# An antibody Fv against the helix end and strands of a FeoC domain

The binder covered a patch of a bacterial transcriptional regulator HTH-type FeoC domain-containing protein where a helix ends, turns through a glycine and runs into a strand. The patch is largely basic, and beside it a second strand leads into a more hydrophobic loop.

Target sequence: MILTDIQVYLEKCGKISLAELALHFQMDANAMRPLLKRLIHKGRIRLMTGEKCTNCCNCASEMIEFYEWVGLSHS

Starting Fv: VH: QVQLVQSGAEVKKPGASVKVSCKAFGYTFTDFSIHWVRQAPGQGLEWVGWIDPDDGSTRYAQKFQGRVTMTRDTSISTAYMELSRLRSDDTAVYYCARPIPEEPLAFGSWGQGTMVTVSS VL: DIQMTQSPSSVSASVGDRVTIACQASQYININVNWYQQRPGKAPQLLIYKASTLQSGVPSRFSGSGSGTDFTLTINSLQPEDFATYYCQQGYNPALTFGGGTKLEIK

Here is the predicted structure of the unmutated complex.
């Protein structure tokens, strides 16, 4: 149930940070990572570690942990 | 540790159907997607589609839409690909593949391949 | 669909040589390219994922680079067991697509 809810939300967002996911679901970020890993294994999302985020929050780090929906709309 | 074992070679006539199996070992079958990739003799690799064994959802490459059906039986950790209305250009080795844990669309585990020959 | 154009289609080289294989995507795919080695009569084996990350158990003489649309696989100090066909594959979005392959023949 929680995994399905996370999956639906990620598909809606397309791309979202771990911090924003954790806030939305009111979960600890470390508790959330295993759930996100299951979605990676299923082929639903990818982790974008090592990519710079433009138009993110005004934080000092360019290495923010993002997840992206696999198979974003082509239109 | 992770192993995908496929059914044996098939010889079919044009117009028939074939169903290839892929049995998974060494991991929880429903945790990872299964993809099917084919290779005609002397040719490159062509993605056919994928299945999520957990909920049975599928996505097929457009050229196979309407002729391919991917299913699974979770009780025996086995995925299936059925291709109907076979024609000679469907002659190929058919592979099942599983992604690595780190990336959803990078295939670290492959079945041994199943040769499907379509001839009159 | 994203087309992957791979070059050259074949290359002949000597043991100890450096070989570079190129792959170009028809659209931006960030770093989502994977490289496979396929020996005759065998299933493909993953060498590199996300353009430059070496799969576990793959010798360090293999390396990958690139981002956006242009990617390379490099084999340093070519060994006899590296005789095979190499494929790039976009791992960005379904439908997944592969390059046409590069057959590496060792002199």
């Amino acid at each position: 149930m929680i995994l399905t809810d996370i999956q639906v939300y990620l598909e809606k967002c397309g791309k979202i940070s771990l911090a924003e996911l954790a806030l939305h679901f009111q979960m600890d970020a470390n508790a959330m990572r295993p759930l996100l890993k299951r979605l990676i294994h299923k082929g639903r999302i990818r982790l974008m570690t090592g990519e710079k985020c433009t138009n993110c929050c005004n934080c000092a780090s360019e290495m923010i942990e993002f997840y992206e929906w696999v198979g974003l709309s082509h239109s | 540790q992770v192993q995908l074992v496929q059914s044996g070679a098939e010889v079919k006539k044009p117009g028939a159907s074939v169903k290839v199996s892929c049995k998974a070992f060494g991991y929880t079958f429903t945790d990872f997607s299964i993809h099917w990739v084919r290779q005609a003799p002397g040719q490159g690799l062509e993605w056919v589609g994928w299945i999520d064994p957990d909920d049975g959802s599928t996505r097929y490459a457009q050229k196979f839409q309407g002729r391919v059906t991917m299913t699974r039986d979770t009780s025996i950790s086995t995925a299936y690909m059925e291709l109907s209305r076979l024609r000679s250009d469907d002659t190929a080795v058919y592979y099942c593949a599983r992604p690595i844990p780190e990336e959803p669309l990078a295939f670290g585990s492959w079945g041994q391949g199943t040769m499907v020959t379509v001839s009159s | 669909d994203i087309q992957m154009t791979q070059s050259p289609s074949s290359v002949s080289a000597s043991v100890g040589d450096r070989v570079t294989i190129a792959c170009q995507a028809s659209q931006y795919i960030n770093i989502n390219v994977n490289w496979y080695q396929q020996r005759p009569g065998k299933a493909p084996q993953l060498l590199i994922y996300k353009a430059s990350t070496l799969q576990s158990g793959v010798p360090s003489r293999f390396s990958g680079s690139g981002s956006g649309t242009d990617f390379t696989l490099t084999i340093n100090s070519l060994q006899p067991e590296d005789f095979a066909t190499y494929y790039c594959q976009q791992g960005y979005n379904p439908a997944l697509t592969f390059g046409g392959g590069t057959k590496l023949e060792i002199k």

Binder residues carry H: or L: for the heavy or light chain and are numbered sequentially along each; target residues have no prefix. All structures and effects on binding were computed by a model, and none was measured.

At the start, CDR-H1 met H41 at the helix end, and the aspartates of CDR-H2 paired with K42 and R44. CDR-H3 stretched from H41 across G43 to V70, while the light chain held R46. Each variant was compared with the reference, the best design up to that point.

## The helix end and the V70 loop

H:L105W + L:N93T was inferior to the starting design by the score. H:L105 in CDR-H3 had rested against V70, and L:N93 in CDR-L3 had grazed R46 and V70. The variant could not be placed reliably, so its contacts are unknown. An indole may be too bulky beside V70, although the threonine could also have contributed.

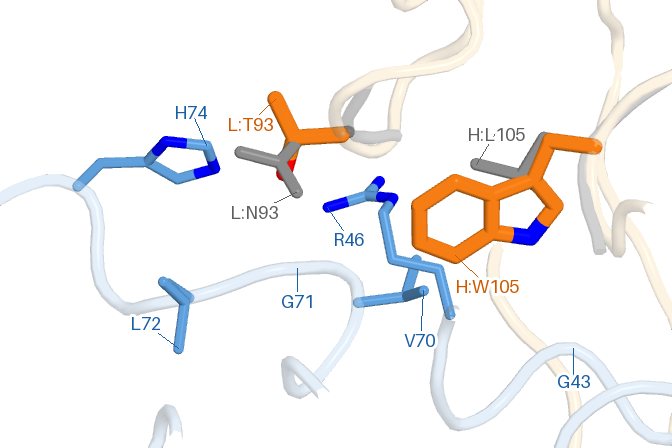
H:L105W + L:N93T laid onto the reference pose, with old side chains gray, new ones orange and target residues, including R46, V70 and G71, blue. Dashes in these pictures mark polar contacts in a single prediction; a bond that most other predictions lack is treated as absent in the text.

H:D54S + H:P104I was predicted to be very harmful. H:D54 had formed a salt bridge with K42, and H:P104 in CDR-H3 had lain across G43, R46 and V70. No dependable binding mode emerged. Serine cannot replace the charge, and isoleucine lacks the ring with which proline restrains a loop; either loss could have mattered.

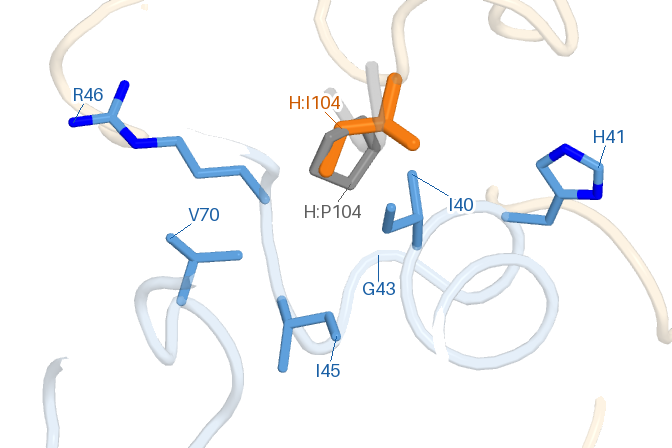
H:P104I beside target residues G43, I45, R46 and V70.

H:F32N + L:I31N was far inferior by the score. The ring of H:F32 had leaned on H41, whereas L:I31 in CDR-L1 had no consistent partner. Losing an aromatic face against the histidine is the simpler explanation, but the variant's placement was uncertain and the edits were not separated.

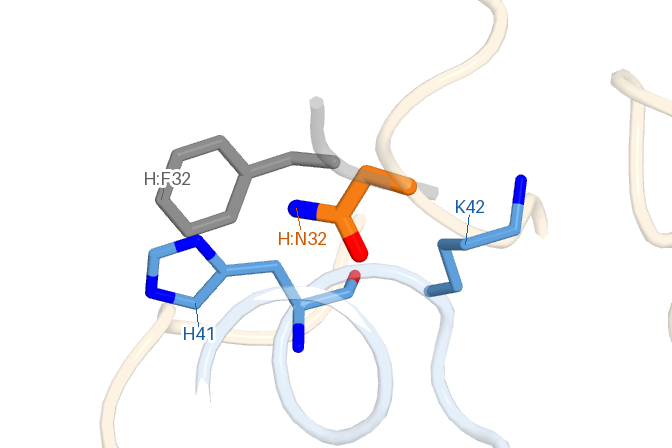
H:F32N next to target residues H41 and K42.

The prediction for H:S33M + H:R59F was strongly harmful. H:S33 had made a main-chain hydrogen bond with the backbone of H41, and H:R59 in CDR-H2 had only brushed G71 and H74. Two backbones this close may leave little room for methionine, though there was no trustworthy complex in which to check.

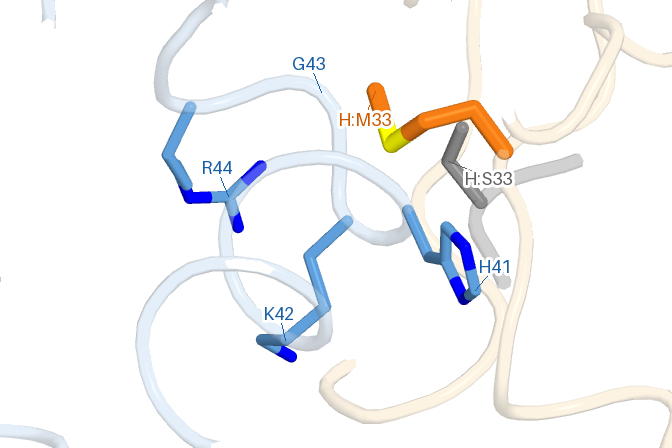
H:S33M with target residues H41 through R44.

L:G91Q + L:P94N, both in CDR-L3, was inferior by the score. Position L:91 kept its backbone hydrogen bond to R46. Where L:P94 had skimmed V70 and G71, asparagine bonded to the V70 backbone and touched L72, and H:D52 closed against K42. These gains do not explain the result. Glutamine may have strained a loop shape that suited glycine.

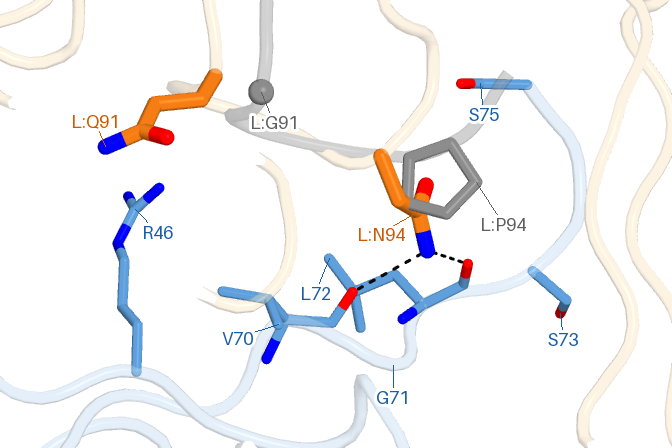
L:G91Q + L:P94N near target residues R46, V70, G71 and L72.

H:P99N + L:A95G was predicted to be helpful and replaced the starting design as the reference. H:P99 in CDR-H3 had scarcely reached H41, but asparagine hydrogen-bonded to its backbone. Helix ends expose carbonyls, which an amide can satisfy and proline cannot. H:S33 exchanged its bond with H41 for one to the K42 backbone, H:P101 lost its hold on H41, and L:P94 settled against G71. Position L:95 had no stable contact before or after, so any contribution from glycine was presumably indirect.

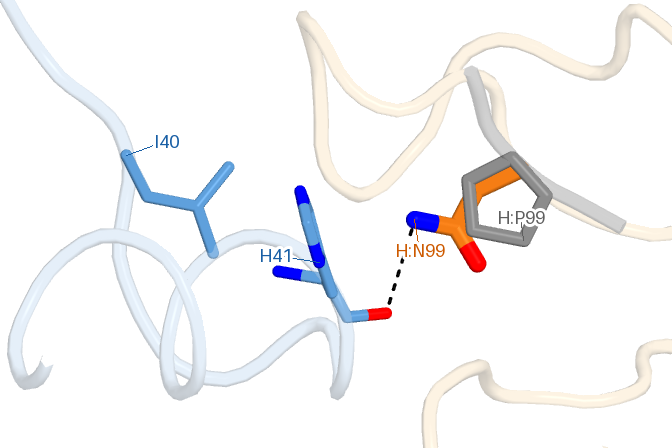
H:P99N beside target residues I40 and H41.

## Around H41 and the G43 turn

Against this new reference, H:P101D + H:P104G was inferior by the score. Aspartate turned a glancing contact into a salt bridge with K37, plus hydrogen bonds and packing with H41, and L:Y92 came against R46. Glycine, however, gave up the proline's seat on G43, R46 and V70, keeping only faint contact with I40 and G43. That loss probably outweighed the new polar bonds, which must compete with water.

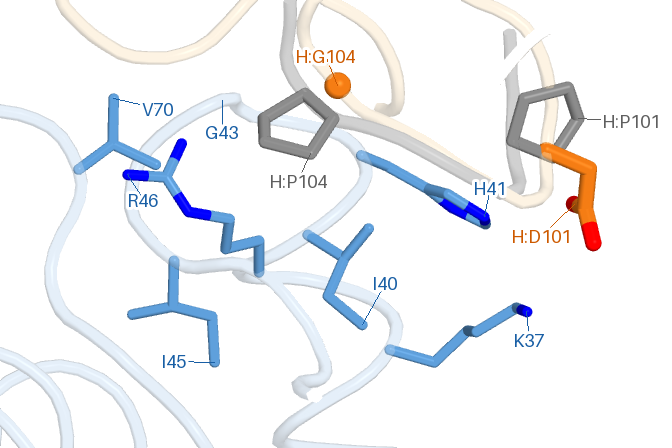
H:P101D + H:P104G with target residues K37, H41, G43, R46 and V70.

H:S33G + H:N99F was predicted to be very harmful. Both hydrogen bonds from these positions to the backbones of K42 and H41 disappeared; glycine hardly met H41, while phenylalanine lay against H41 and G43. H:E103 gained a salt bridge to R46 and L:P94 reached L72, but H:D52 lost its bridge to K42, H:L105 left V70 and L:N32 no longer pressed on R46. Such scattered changes suggest that the Fv shifted, perhaps to accommodate the ring.

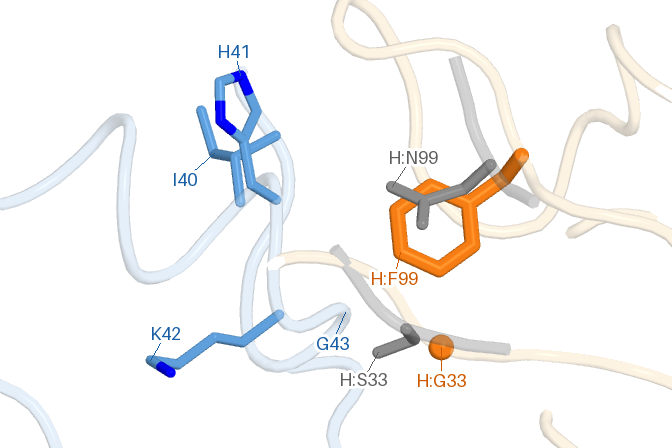
H:S33G + H:N99F with target residues I40 through G43.

By the score, H:F32S + H:P104H was far inferior. It removed both the aromatic ring on H41 and the proline over the turn, and the model found no convincing arrangement. Serine is probably too small to substitute for the first, and histidine too large and polar for the second.

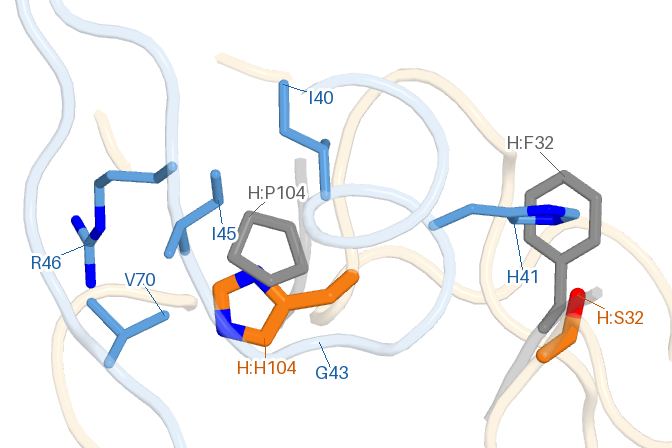
H:F32S + H:P104H near target residues H41, G43, R46 and V70.

H:S33G + L:P94Q was superior by the score and became the reference. L:Q94 made a backbone-to-backbone hydrogen bond with V70 and lay along G71 and L72; unlike the proline that had rested on V70 and G71, it has a backbone NH to offer. H:G33 bonded to the H41 main chain, and H:W50 took over serine's bond to the K42 backbone. H:D52 and H:P101 also drew against K42 and H41, respectively. The same glycine edit had fared badly alongside H:N99F, which points to phenylalanine as the likelier problem there.

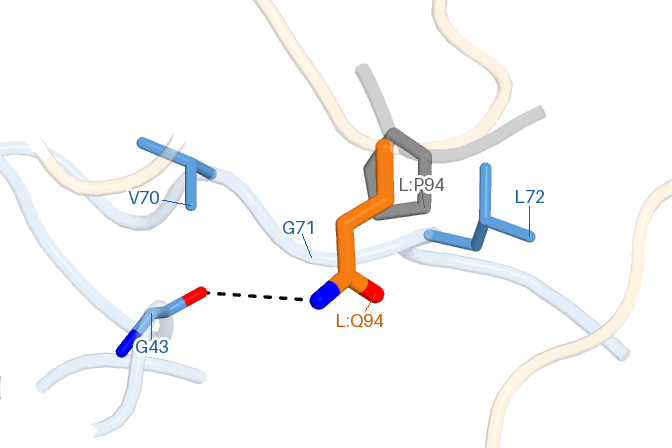
L:P94Q beside target residues V70, G71 and L72.

## From R44 to the L72 rim

H:G33L + H:W50Q was predicted to be severely harmful. The glycine had bonded to H41, while the tryptophan had bonded to the K42 backbone and flanked R44. The variant had no well-defined position on the target. Leucine may have blocked the close backbone approach, and glutamine can donate a hydrogen bond but offers arginine no broad aromatic face.

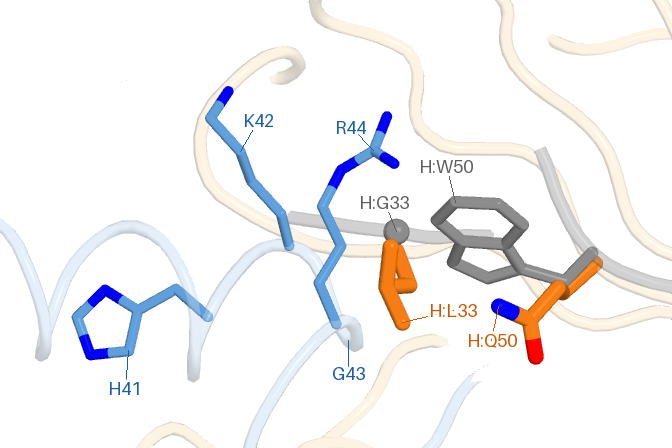
H:G33L + H:W50Q laid onto the reference pose, with target residues H41 through R44.

H:R59Y + H:P101Y came out far inferior by the score. In the current reference, H:R59 formed a salt bridge with E11 and touched L72; tyrosine contacted L72 and S73 but had no charge to pair. H:Y101 added contact with K37 and a backbone hydrogen bond to H41. Despite some new packing elsewhere, H:P104 slid from I45 and V70 toward I40, and L:Q94 lost L72. The added rings may have displaced better-fitting contacts.

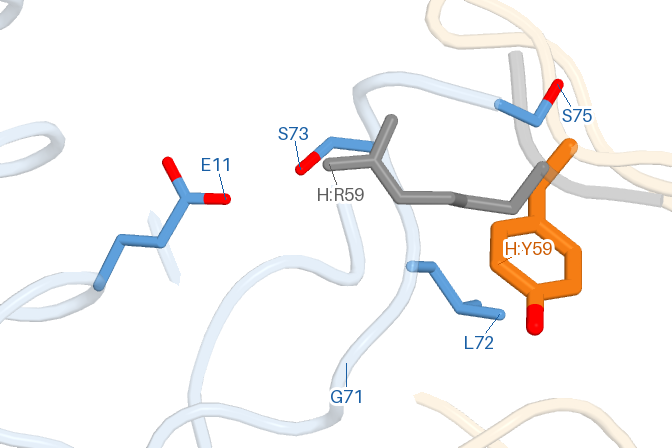
H:R59Y near target residues E11, L72 and S73.

H:R59T + H:P104W was likewise predicted to be very harmful. Threonine has neither the reach nor the charge that arginine had offered E11, and tryptophan is much larger than the proline nested among G43, I45, R46 and V70. Crowding is plausible, but the modelled complex was too uncertain to show it.

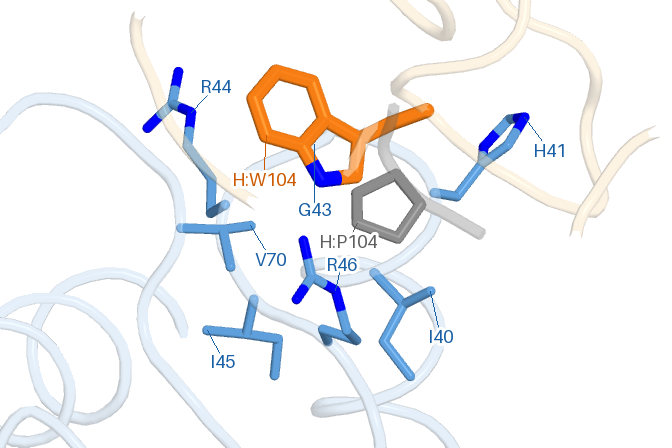
H:P104W among target residues G43, I45, R46 and V70.

H:P104G + L:N32Y was inferior by the score. Glycine again vacated the proline's site, only grazing I40 and G43. Tyrosine in CDR-L1 stayed against R46 without asparagine's hydrogen bond, and H:E103 paired with that arginine. H:G33 and H:W50 both lost their bonds to the target backbone, suggesting that the disturbance spread to the helix end.

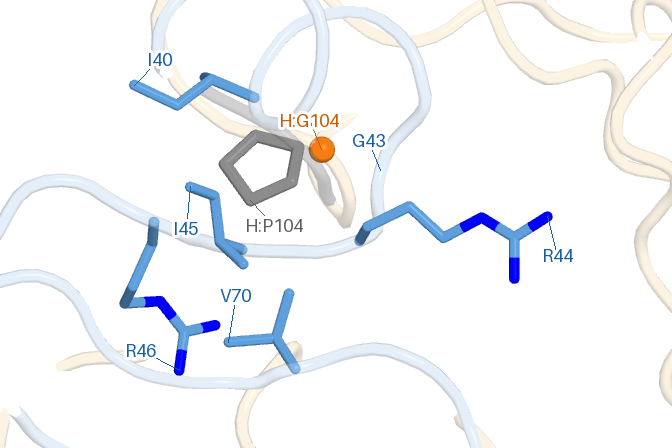
H:P104G with target residues I40, G43, I45, R46 and V70.

H:R59K + H:N99D, although chemically modest, was predicted to be strongly harmful. Lysine stayed on L72 and bonded to its backbone, but did not pair with E11. Aspartate lost asparagine's hydrogen bond to H41, as expected if a carbonyl there needs a donor. The bond between L:Q94 and V70 also went, as did the contact of H:P104 with I45, and a new bridge from H:E103 to R46 evidently did not compensate.

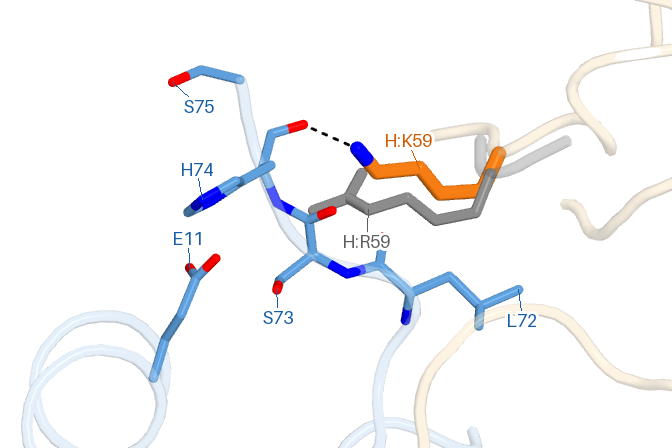
H:R59K near target residues E11, L72 and S73.

## The basic side chains K42, R44 and R46

L:N32L + L:Y92Q was superior by the score and was carried forward. Leucine gave up a hydrogen bond to R46 but remained against it and extended to M48, a plausible match for the arginine's aliphatic stem and the methionine. L:Q92 kept the backbone bond to R46, which needs no aromatic ring. H:E103 paired with R46 and L:K50 regained its starting bond to the L47 backbone, while H:D52 lost its bridge to K42. Better coverage of the strand may explain the gain, though neither edit was tested alone.

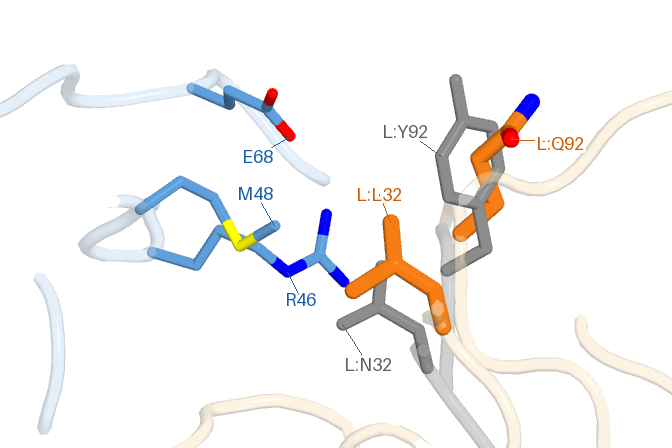
L:N32L + L:Y92Q with target residues R46, M48 and E68.

H:D52L + H:N99I was predicted to be harmful. Leucine still touched K42 but lost aspartate's salt bridge and packing with R44. Isoleucine met H41 without bonding to its backbone. H:G33 and H:W50 lost their hydrogen bonds too, and H:P104 parted from I45. Hydrophobic contact seemed a poor substitute for polar pairing on this side of the site.

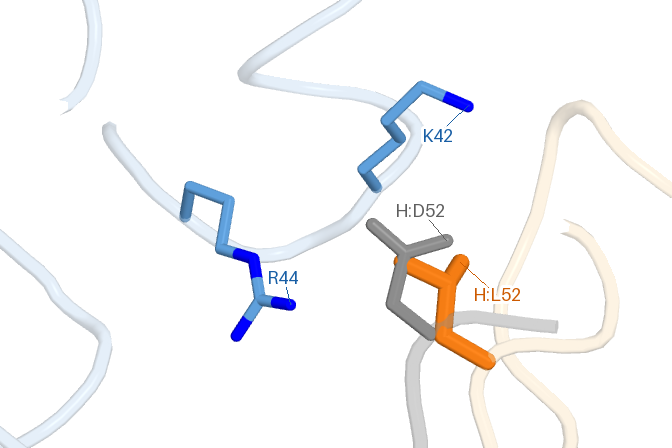
H:D52L beside target residues K42 and R44.

H:D31N + H:P104R was far inferior by the score. H:D31 in CDR-H1 had been at the fringe of R38, H41 and K42, and H:P104 had covered the turn and neighboring strand. The variant could not be docked with any certainty. Both edits made the binder more positive against a basic surface, so repulsion may have compounded the loss of proline.

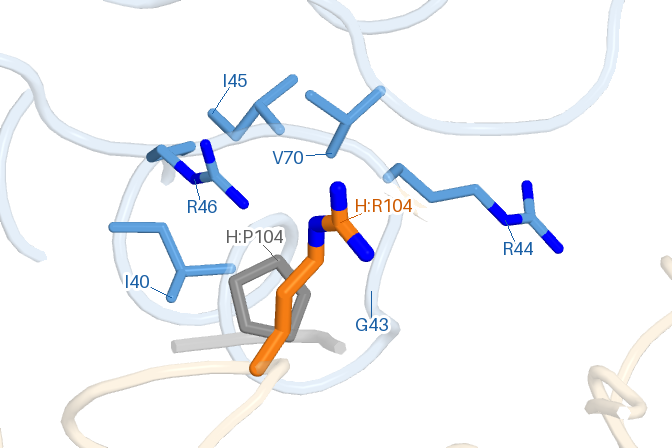
H:P104R among target residues G43, R44, R46 and V70.

## The whole interface

The best design carried H:S33G + H:P99N + L:N32L + L:Y92Q + L:P94Q + L:A95G. It was far superior to the start by the score, and its interface was predicted with confidence.

Final Fv: VH: QVQLVQSGAEVKKPGASVKVSCKAFGYTFTDFGIHWVRQAPGQGLEWVGWIDPDDGSTRYAQKFQGRVTMTRDTSISTAYMELSRLRSDDTAVYYCARNIPEEPLAFGSWGQGTMVTVSS VL: DIQMTQSPSSVSASVGDRVTIACQASQYINILVNWYQQRPGKAPQLLIYKASTLQSGVPSRFSGSGSGTDFTLTINSLQPEDFATYYCQQGQNQGLTFGGGTKLEIK

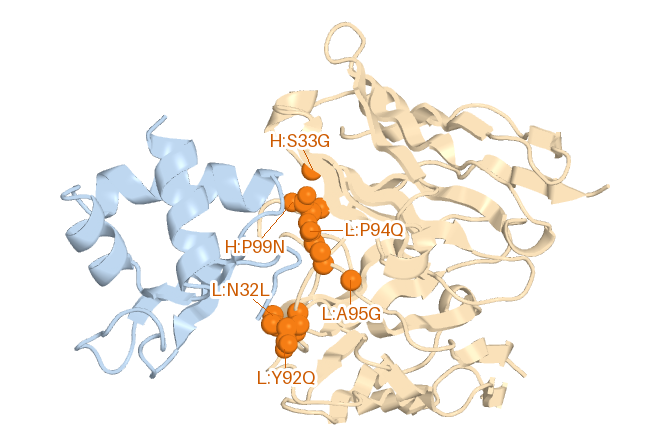
The final complex, with the target pale blue, the binder pale orange and side chains that differ from the start as orange spheres.

Because edits always came in pairs, preferences at single positions remain inferences. At the helix end, the predictions favored hydrogen bonds to the backbones of H41 and K42, supplied by glycine at H:33, asparagine at H:99 and tryptophan at H:50, with the aromatic H:F32 against H41. Aspartates at H:52, H:54 and H:55 matched the charges of K42 and R44.

In the center, they favored the compact H:P104 over G43, I45, R46 and V70, with H:L105 beside V70. Every variant replacing that proline was inferior by the score: those with glycine kept a defined pose, while those with larger residues lost it.

Along the strand, the preferred design held R46 through the backbones of L:91 and L:92 and the acidic H:E103, and covered M48 with the aliphatic L:I31 and L:L32. Glutamine at L:94 paired with the V70 main chain and joined H:R59 against L72.

The predictions argued against bulk at H:33 or H:104, hydrophobic or acidic residues at H:99, small polar residues at H:32, replacing H:R59, and removing acids that face the basic patch. Extra contacts did not make a variant superior when they came at the cost of the H:N99 hydrogen bond or the fit of H:P104.